# An antibody Fv against a core-binding domain protein

The target is a core-binding (CB) domain-containing protein from Desulfobacterales, and the sequence used here may be just one domain of it.

Target sequence: MALTIPDHLSAIRSYIEKRYKADETFRDIYSDYLTYLDALRFWSRNSTDVAPVRRREYAQLVSELEKELIQTLKKGSDEAS

The binder is an antibody Fv, with each chain numbered sequentially rather than by an antibody numbering scheme.

Starting design: VH: QVQLQQSGPGLVKPSGTLSLTCAVSGASVSSHGSWSWVRQSPGRGLEWIGGIYFSGITIYSPSLKSRVTMSVDQPKNQFSLHLTSVTAADTAVYYCARLGSTSGYWGQGTLVTVSS VL: DIQLTQSPSSLSVSVGDRVTITCRASQAINKYLAWYQQKPGKAPKLLLYAADKLQSGVPSRFSGSGSGTDFTLTISSLQPEDFATYYCQHIAGPMFFGGGTKVEIK

Predicted complex (target, then binder):
Amino acid sequence: MALTIPDHLSAIRSYIEKRYKADETFRDIYSDYLTYLDALRFWSRNSTDVAPVRRREYAQLVSELEKELIQTLKKGSDEAS
Amino acid sequence: QVQLQQSGPGLVKPSGTLSLTCAVSGASVSSHGSWSWVRQSPGRGLEWIGGIYFSGITIYSPSLKSRVTMSVDQPKNQFSLHLTSVTAADTAVYYCARLGSTSGYWGQGTLVTVSS
Amino acid sequence: DIQLTQSPSSLSVSVGDRVTITCRASQAINKYLAWYQQKPGKAPKLLLYAADKLQSGVPSRFSGSGSGTDFTLTISSLQPEDFATYYCQHIAGPMFFGGGTKVEIK
């Protein structure tokens, strides 16, 4: 089953896929990241009064989860393949 | 495996502050996701109160946000709920939870009664 | 924000029946919906995520469908351990729950 990888992370696809298969905590982080990335896209296109607040919240969440997943990959880099 | 253990008093006086703490094991409260509080009373079902992310971002239920705060104690790997100005309507079983897109981990629940 | 409306609020059914529970979102939420099962005195248990994906250890008689605004939880042949209350939950915004559907013995 192909794992969704955003274009800007394509250079580290193999590290993401390997860690996703091996690490339950990373699966949780990455799954949340993908969900919040999709939520950011949803709220960015939404025209309701609350949408600007939600867009800002999800933009920050996406940024913070991306940092966390990259840091998790660095922590395990000594054990890569 | 992520496990959540709740603590805090089960009786709170009207107009007082409800305070609960959730201890996390098997994951770091500072390492991913959001950490939520949910309550349940017979007349209201499951009600999401709010969530706090490791970065300090909080999202509170609009109906409660004027009375609720949440915090993280990173050294103790815990997160907490504070609900002020409580009334009998706040009597409920309170759960802490990690509500992820592919997972849900829940504490054991704490009945909190608001009574003189 | 997004409201979730469950129907019915309760069902009276027999072992072996096919059970269908509906959740409707006030705005299109794509597949950002979870289903929980709760038995008296217990914390909710995640059954399905992403509208139609079974959580590990959940029997295959449980299935989910839908995207956008209309979502369904189906139990193909009800078992005695399936008498419980079921909740839908939105997971791509404030994490509101539906009002619940109590499935009880006829």

The site is a helical surface. Target Asp32, Asp38, Glu57, Glu64 and Glu68 make it largely acidic, while target Tyr36, Phe42, Tyr58 and Leu61 offer nonpolar surface and target Arg54 adds a positive charge. All structures and binding effects described here are computed predictions, and none has been measured. Each variant is built on the running best and compared with it.

## The CDR-H2 tip and CDR-L1

Predicted affinity after changing heavy-chain phenylalanine 54 to leucine and serine 55 to glycine turns out higher. Phe54 lies against target Glu64 and Glu68; Leu54 keeps both and also reaches target Leu65. Gly55 only grazes target Glu64, where the serine rested. Heavy-chain His32 meanwhile gains contact with target Asp28 and loses a backbone hydrogen bond to target Glu68. A branched aliphatic side chain may fit this helix better than a flat ring, though neither substitution is tested alone. Both are carried forward.

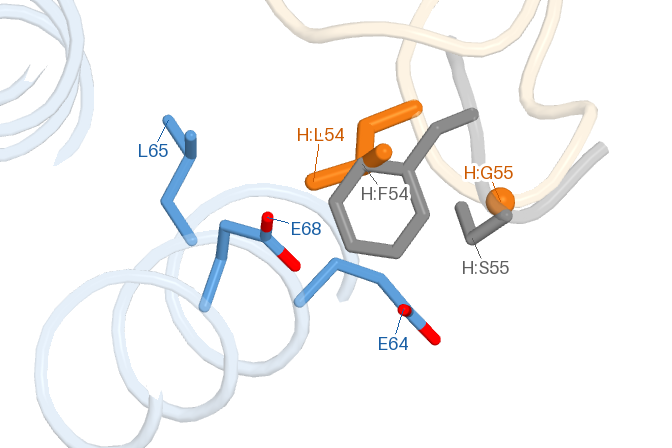
Heavy-chain phenylalanine 54 to leucine and serine 55 to glycine beside target Glu64, Leu65 and Glu68, with old side chains gray, new ones orange and target residues blue. Only one of the repeated predictions is pictured each time, with dashes for its possible hydrogen bonds; the discussion ignores those that don't recur across predictions.

According to the prediction, light-chain tyrosine 32 to asparagine makes the binder better at holding the target. In the running best, this CDR-L1 tyrosine only brushes target Leu34, Thr35 and Asp38. Asn32 makes a hydrogen bond to target Asp38, so a compact amide donor seems more useful beside the carboxylate than a loosely placed ring. Asn32 is kept.

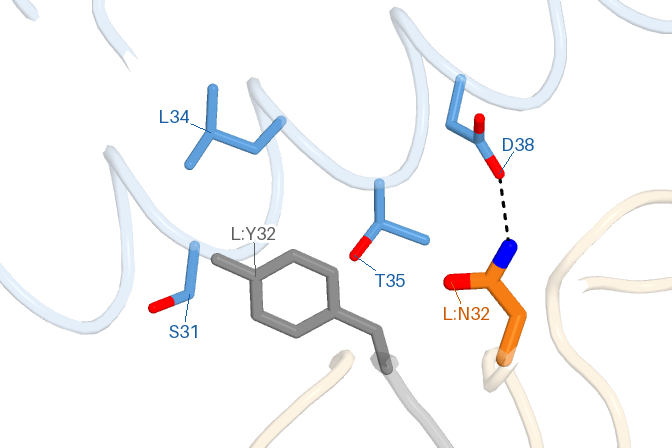
Light-chain tyrosine 32 to asparagine, near target Leu34, Thr35 and Asp38.

## Across the heavy-chain loops

The variant with heavy-chain serine 101 to glutamate and threonine 102 to glutamine is predicted to be a worse binder than the running best. In CDR-H3, Ser101 hydrogen bonds to target Asp32 and the backbone of target Ser31, and Thr102 to target Asp28. Glu101 keeps the bond from its own backbone to Asp32 and adds one to target Thr35, but the serine's other bonds go. Gln102 leaves Asp28 to lean on Ser31. Despite new contacts elsewhere, losing these hydroxyls and adding an acid near target aspartates probably costs more. The pair is dropped.

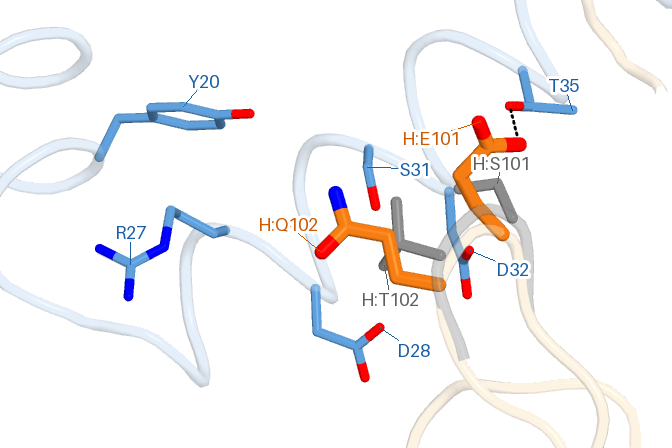
Heavy-chain serine 101 to glutamate and threonine 102 to glutamine, with target Asp28, Ser31, Asp32 and Thr35.

Computed affinity following heavy-chain serine 34 to alanine is essentially unchanged. This CDR-H1 serine is at the fringe of target Tyr36, and the alanine has no lasting target contact. The hydroxyl appears to contribute little, and Ser34 stays.

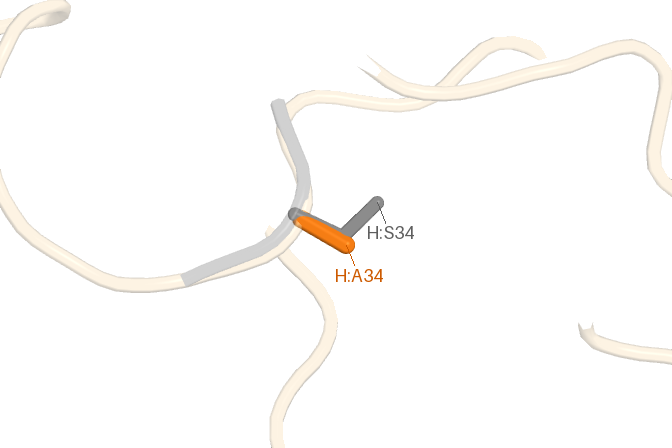
Heavy-chain serine 34 to alanine, with no target residue close enough to draw.

In the model, heavy-chain glycine 55 to proline leaves the binder worse at holding the target. The glycine's faint contact with target Glu64 disappears, and neighbouring Leu54 loses target Glu68, although heavy-chain His32 gains contacts with target Asp32 and Leu65. Proline's restricted backbone may reshape the CDR-H2 tip. Gly55 remains.

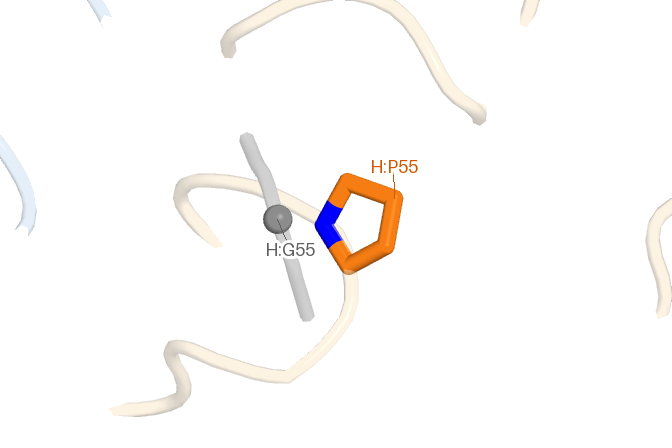
Heavy-chain glycine 55 to proline, with the old binder laid onto the new pose and no target residue near enough to draw.

## The CDR3 loops and CDR-H2

With heavy-chain arginine 98 to aspartate and light-chain glycine 93 to asparagine, the variant is a far worse predicted binder than the running best. Arg98 has no stable target contact in the running best, while Gly93 in CDR-L3 hydrogen bonds through its backbone to target Tyr58. The variant cannot be placed reliably on the target, so its contacts are unknown. Charge reversal near the target's aspartates or crowding at Tyr58 could be responsible. Neither substitution is kept.

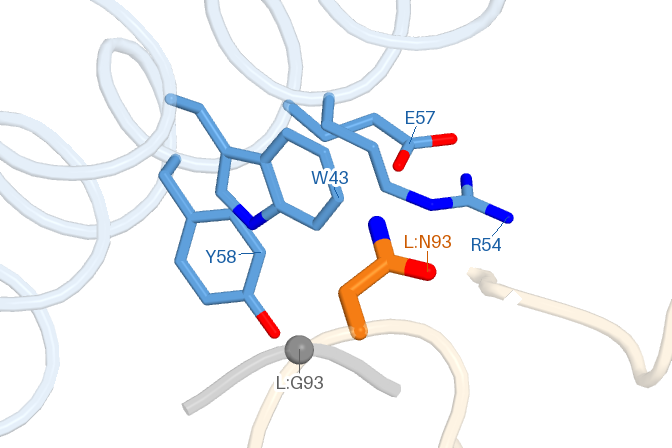
Light-chain glycine 93 to asparagine, laid onto the earlier design's pose near target Trp43, Arg54, Glu57 and Tyr58.

Predicted affinity following heavy-chain isoleucine 59 to tyrosine and glycine 100 to proline turns out much lower. Ile59 in CDR-H2 rests against target Glu57, and Gly100 in CDR-H3 skims target Asp32. Again the binding arrangement is too uncertain to read. The tyrosine may be too bulky, or the proline may distort its loop; the pair cannot distinguish these and is set aside.

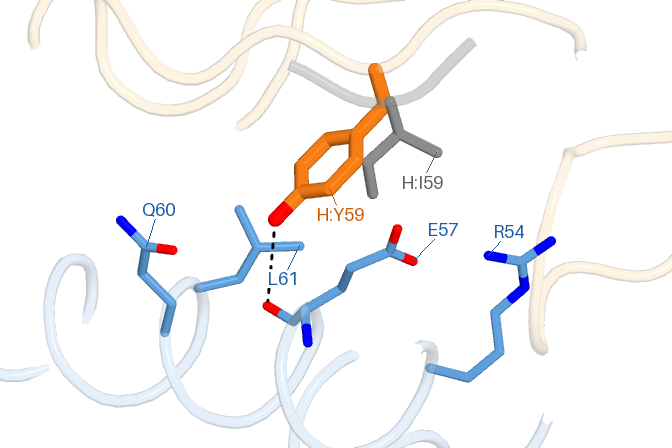
Heavy-chain isoleucine 59 to tyrosine, near target Arg54, Glu57, Gln60 and Leu61.

According to the prediction, heavy-chain glycine 55 to arginine with serine 101 to threonine makes the binder no better or worse at holding the target. Arg55 turns a marginal contact with target Glu64 into a salt bridge. Thr101 retains a hydroxyl and hydrogen bonds to target Ser31, Asp32 and Thr35, much like the serine. An exposed salt bridge may barely repay the cost of displacing water and ordering a long side chain, or the substitutions may offset each other. The running best stands.

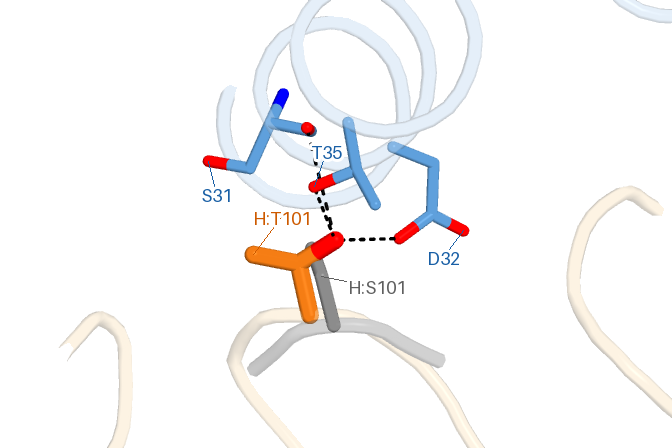
Heavy-chain serine 101 to threonine, with target Ser31, Asp32 and Thr35.

The heavy-chain tyrosine 53 to serine variant is modelled as a worse binder than the running best. The CDR-H2 tyrosine lies against target Tyr36 and Leu61, whereas serine loses Tyr36 and scarcely reaches Leu61. This nonpolar patch probably needs a large side chain to cover it. Tyr53 is retained.

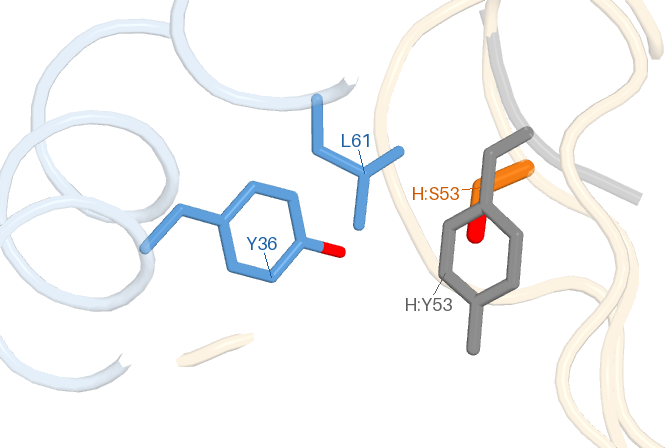
Heavy-chain tyrosine 53 to serine, beside target Tyr36 and Leu61.

## The CDR1 loops and nearby contacts

Predicted affinity after light-chain alanine 28 to methionine is about the same. Both residues make only glancing contact with target Phe42, so the longer side chain apparently buries no useful surface at this edge of CDR-L1. Ala28 stays.

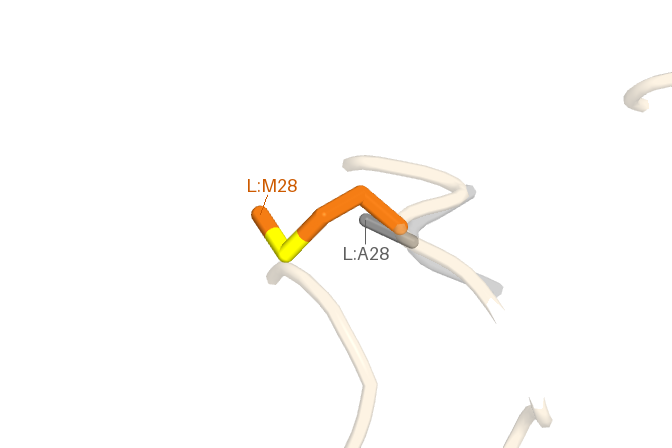
Light-chain alanine 28 to methionine, with no target residue within drawing range.

By the prediction, heavy-chain arginine 98 to glutamine with light-chain glycine 93 to lysine makes the binder far worse at holding the target. No dependable pose emerges to show what becomes of the Gly93 backbone bond to target Tyr58. Glutamine is neutral, so an added acid at heavy-chain position 98 cannot explain both losses at this pair of positions. Each variant removes the arginine and gives light-chain position 93 a side chain, and either could be the cause. Both original residues stay.

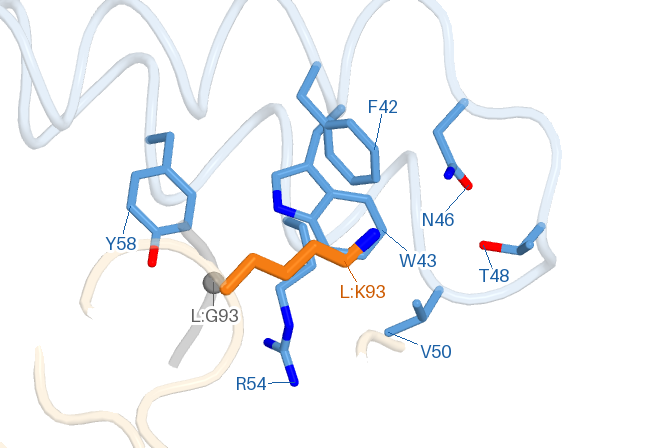
Light-chain glycine 93 to lysine, laid onto the earlier design's pose near target Phe42, Trp43, Arg54 and Tyr58.

The heavy-chain glycine 33 to leucine variant is expected to bind less well than the running best. The glycine's light contacts with target Asp32 and Tyr36 give way to equally light ones with target Asp28 and Ile29. Adjacent His32 loses Asp28, while heavy-chain Arg98 gains salt bridges to both aspartates and Ser103 a hydrogen bond to Asp28. These contacts do not readily explain the decline; CDR-H1 may be strained by the larger residue. Gly33 is retained.

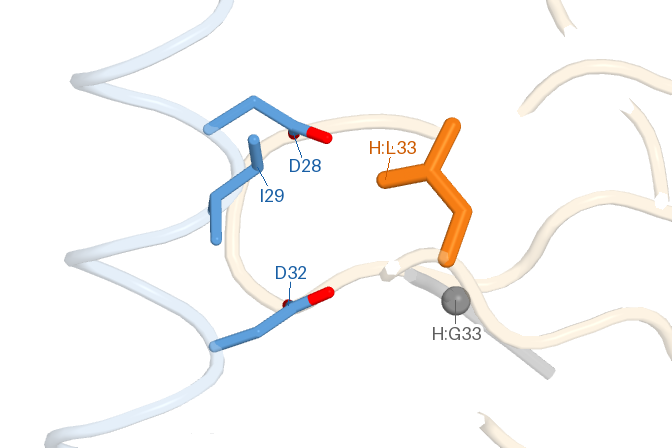
Heavy-chain glycine 33 to leucine, near target Asp28, Ile29 and Asp32.

Computed affinity following heavy-chain serine 101 to alanine and light-chain glutamine 27 to tyrosine turns out roughly unchanged. Ala101 loses the hydroxyl's hydrogen bonds but touches target Ser31 and keeps the backbone bond to target Asp32. Tyr27 lies against target Phe42 as the glutamine does, without its hydrogen bond to target Asn46. Unless the effects cancel, small size and backbone placement seem to matter more at heavy-chain position 101 than the hydroxyl. Neither substitution is adopted.

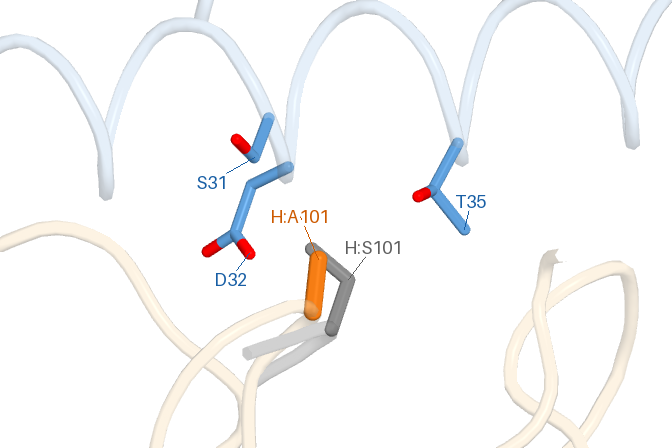
Heavy-chain serine 101 to alanine, with target Ser31, Asp32 and Thr35.

In the prediction, heavy-chain tyrosine 53 to isoleucine with light-chain asparagine 32 to arginine leaves the binder much worse at holding the target. Ile53 still meets target Tyr36 and Leu61. Arg32 replaces the hydrogen bond to target Asp38 with a salt bridge and also bonds to target Thr35, while heavy-chain Leu54 loses target Glu68. The contacts alone do not account for so large a drop. Isoleucine may cover the patch less fully than the ring, or the long arginine may shift the Fv. The pair is dropped.

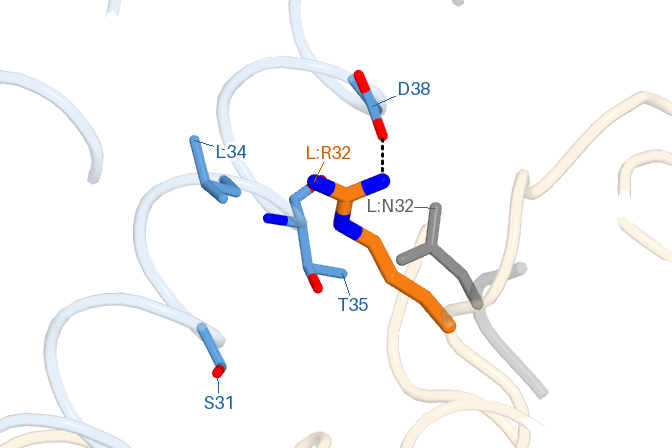
Light-chain asparagine 32 to arginine near target Thr35 and Asp38, with the old binder laid onto the new pose.

## The helix from target Arg54 to Glu68, and the aspartate patch

The heavy-chain isoleucine 57 to tyrosine variant is a worse predicted binder than the running best. Ile57 in CDR-H2 sits against target Gln60 and Leu61, but tyrosine keeps only Gln60, and heavy-chain Leu54 loses target Glu68. The ring probably fits less closely than the branched side chain and disturbs the loop. Ile57 stays.

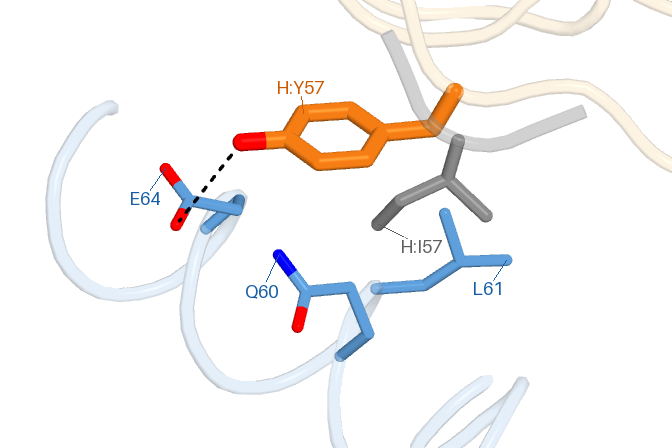
Heavy-chain isoleucine 57 to tyrosine, beside target Gln60, Leu61 and Glu64.

Predicted affinity following heavy-chain glycine 100 to serine and light-chain proline 94 to aspartate turns out higher. Where Gly100 only skims target Asp32, Ser100 hydrogen bonds to target Asp28. Asp94 in CDR-L3 preserves the proline's contact with target Arg54 and adds a salt bridge, as light-chain Asp1 loses its own to that arginine. Heavy-chain His32 gains contacts with target Asp32 and Leu65, while Ser101 gives up its bonds to the target backbone. Both new side chains complement their partners, but their contributions cannot be separated. Both join the running best.

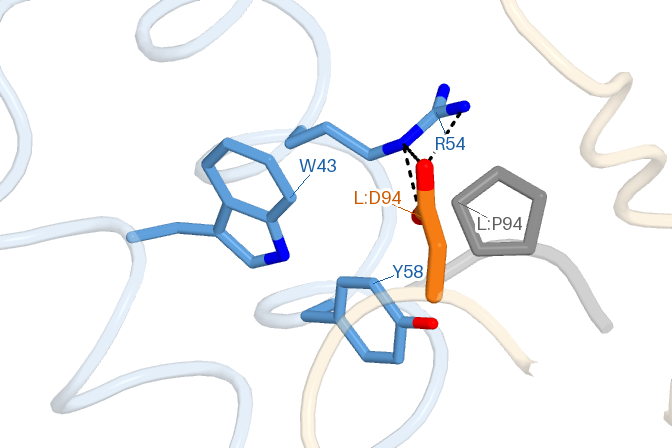
Light-chain proline 94 to aspartate, with target Trp43, Arg54 and Tyr58.

According to the prediction, heavy-chain tyrosine 60 to leucine makes the binder neither better nor worse at holding the target. Both residues hydrogen bond to target Arg54 through their backbone, which likely explains why the side chain matters little. Tyr60 remains.

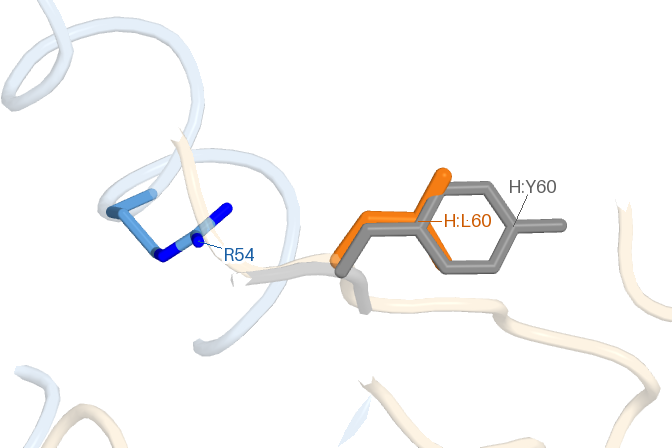
Heavy-chain tyrosine 60 to leucine, beside target Arg54.

The heavy-chain histidine 32 to tryptophan variant is computed to be about as good a binder as the running best. Tryptophan keeps the contacts with target Asp28, Ile29 and Asp32, but loses target Leu65 and the hydrogen bond to Asp32. Heavy-chain Arg98 and Ser100 release Asp28, while Ser101 gains bonds to target Ser31 and the Asp32 backbone. Gains and losses appear to balance, and His32 is kept.

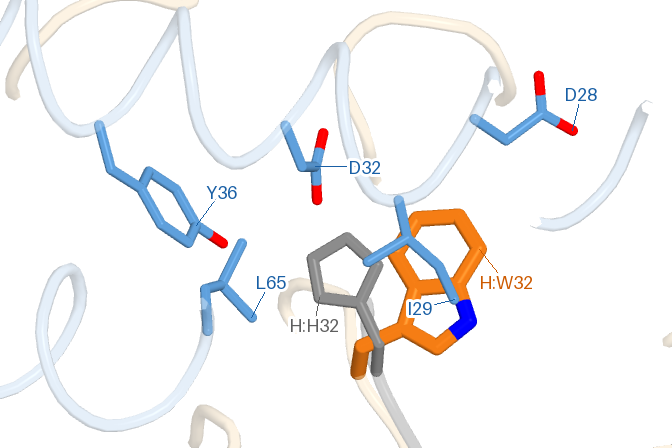
Heavy-chain histidine 32 to tryptophan, among target Asp28, Ile29, Asp32, Tyr36 and Leu65.

## The whole interface

The overall best design carries heavy-chain Leu54, Gly55 and Ser100 with light-chain Asn32 and Asp94. It is predicted to bind far better than the starting design, and its interface is modelled with confidence.

Final design: VH: QVQLQQSGPGLVKPSGTLSLTCAVSGASVSSHGSWSWVRQSPGRGLEWIGGIYLGGITIYSPSLKSRVTMSVDQPKNQFSLHLTSVTAADTAVYYCARLSSTSGYWGQGTLVTVSS VL: DIQLTQSPSSLSVSVGDRVTITCRASQAINKNLAWYQQKPGKAPKLLLYAADKLQSGVPSRFSGSGSGTDFTLTISSLQPEDFATYYCQHIAGDMFFGGGTKVEIK

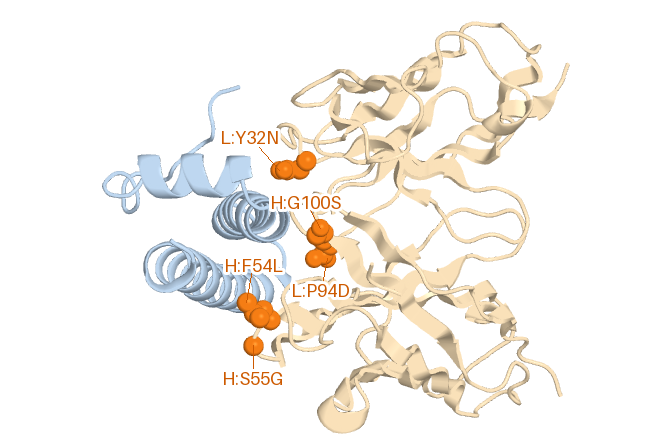
The final complex, with the target pale blue, the binder pale orange and side chains that differ from the start as orange spheres.

The predictions favor nonpolar cover for target Tyr36, Leu61 and Leu65, supplied by an aromatic ring at heavy-chain position 53 and branched aliphatic residues at 54 and 57, with Ile59 alongside. At target Asp28 and Asp32, they favor hydrogen bond donors and positive charge: heavy-chain His32, Arg98, Ser100 and Thr102, with a small residue at 101. On the light chain, they favor a short amide at 32 for target Thr35 and Asp38, Gly93 for its backbone bond to target Tyr58, and an acid at 94 facing target Arg54. Several of these preferences rest on paired substitutions.

The predictions disfavor shrinking heavy-chain Tyr53, enlarging Gly33 or Ile57, and placing proline at 55. Heavy-chain Glu101, Gln102, Tyr59 and Pro100 also warrant caution, as does replacing heavy-chain Arg98 or light-chain Gly93, although each appears only in a pair. Variants that add an arginine opposite a target acid show no predicted gain, so close fit appears to count for more here than extra positive charge.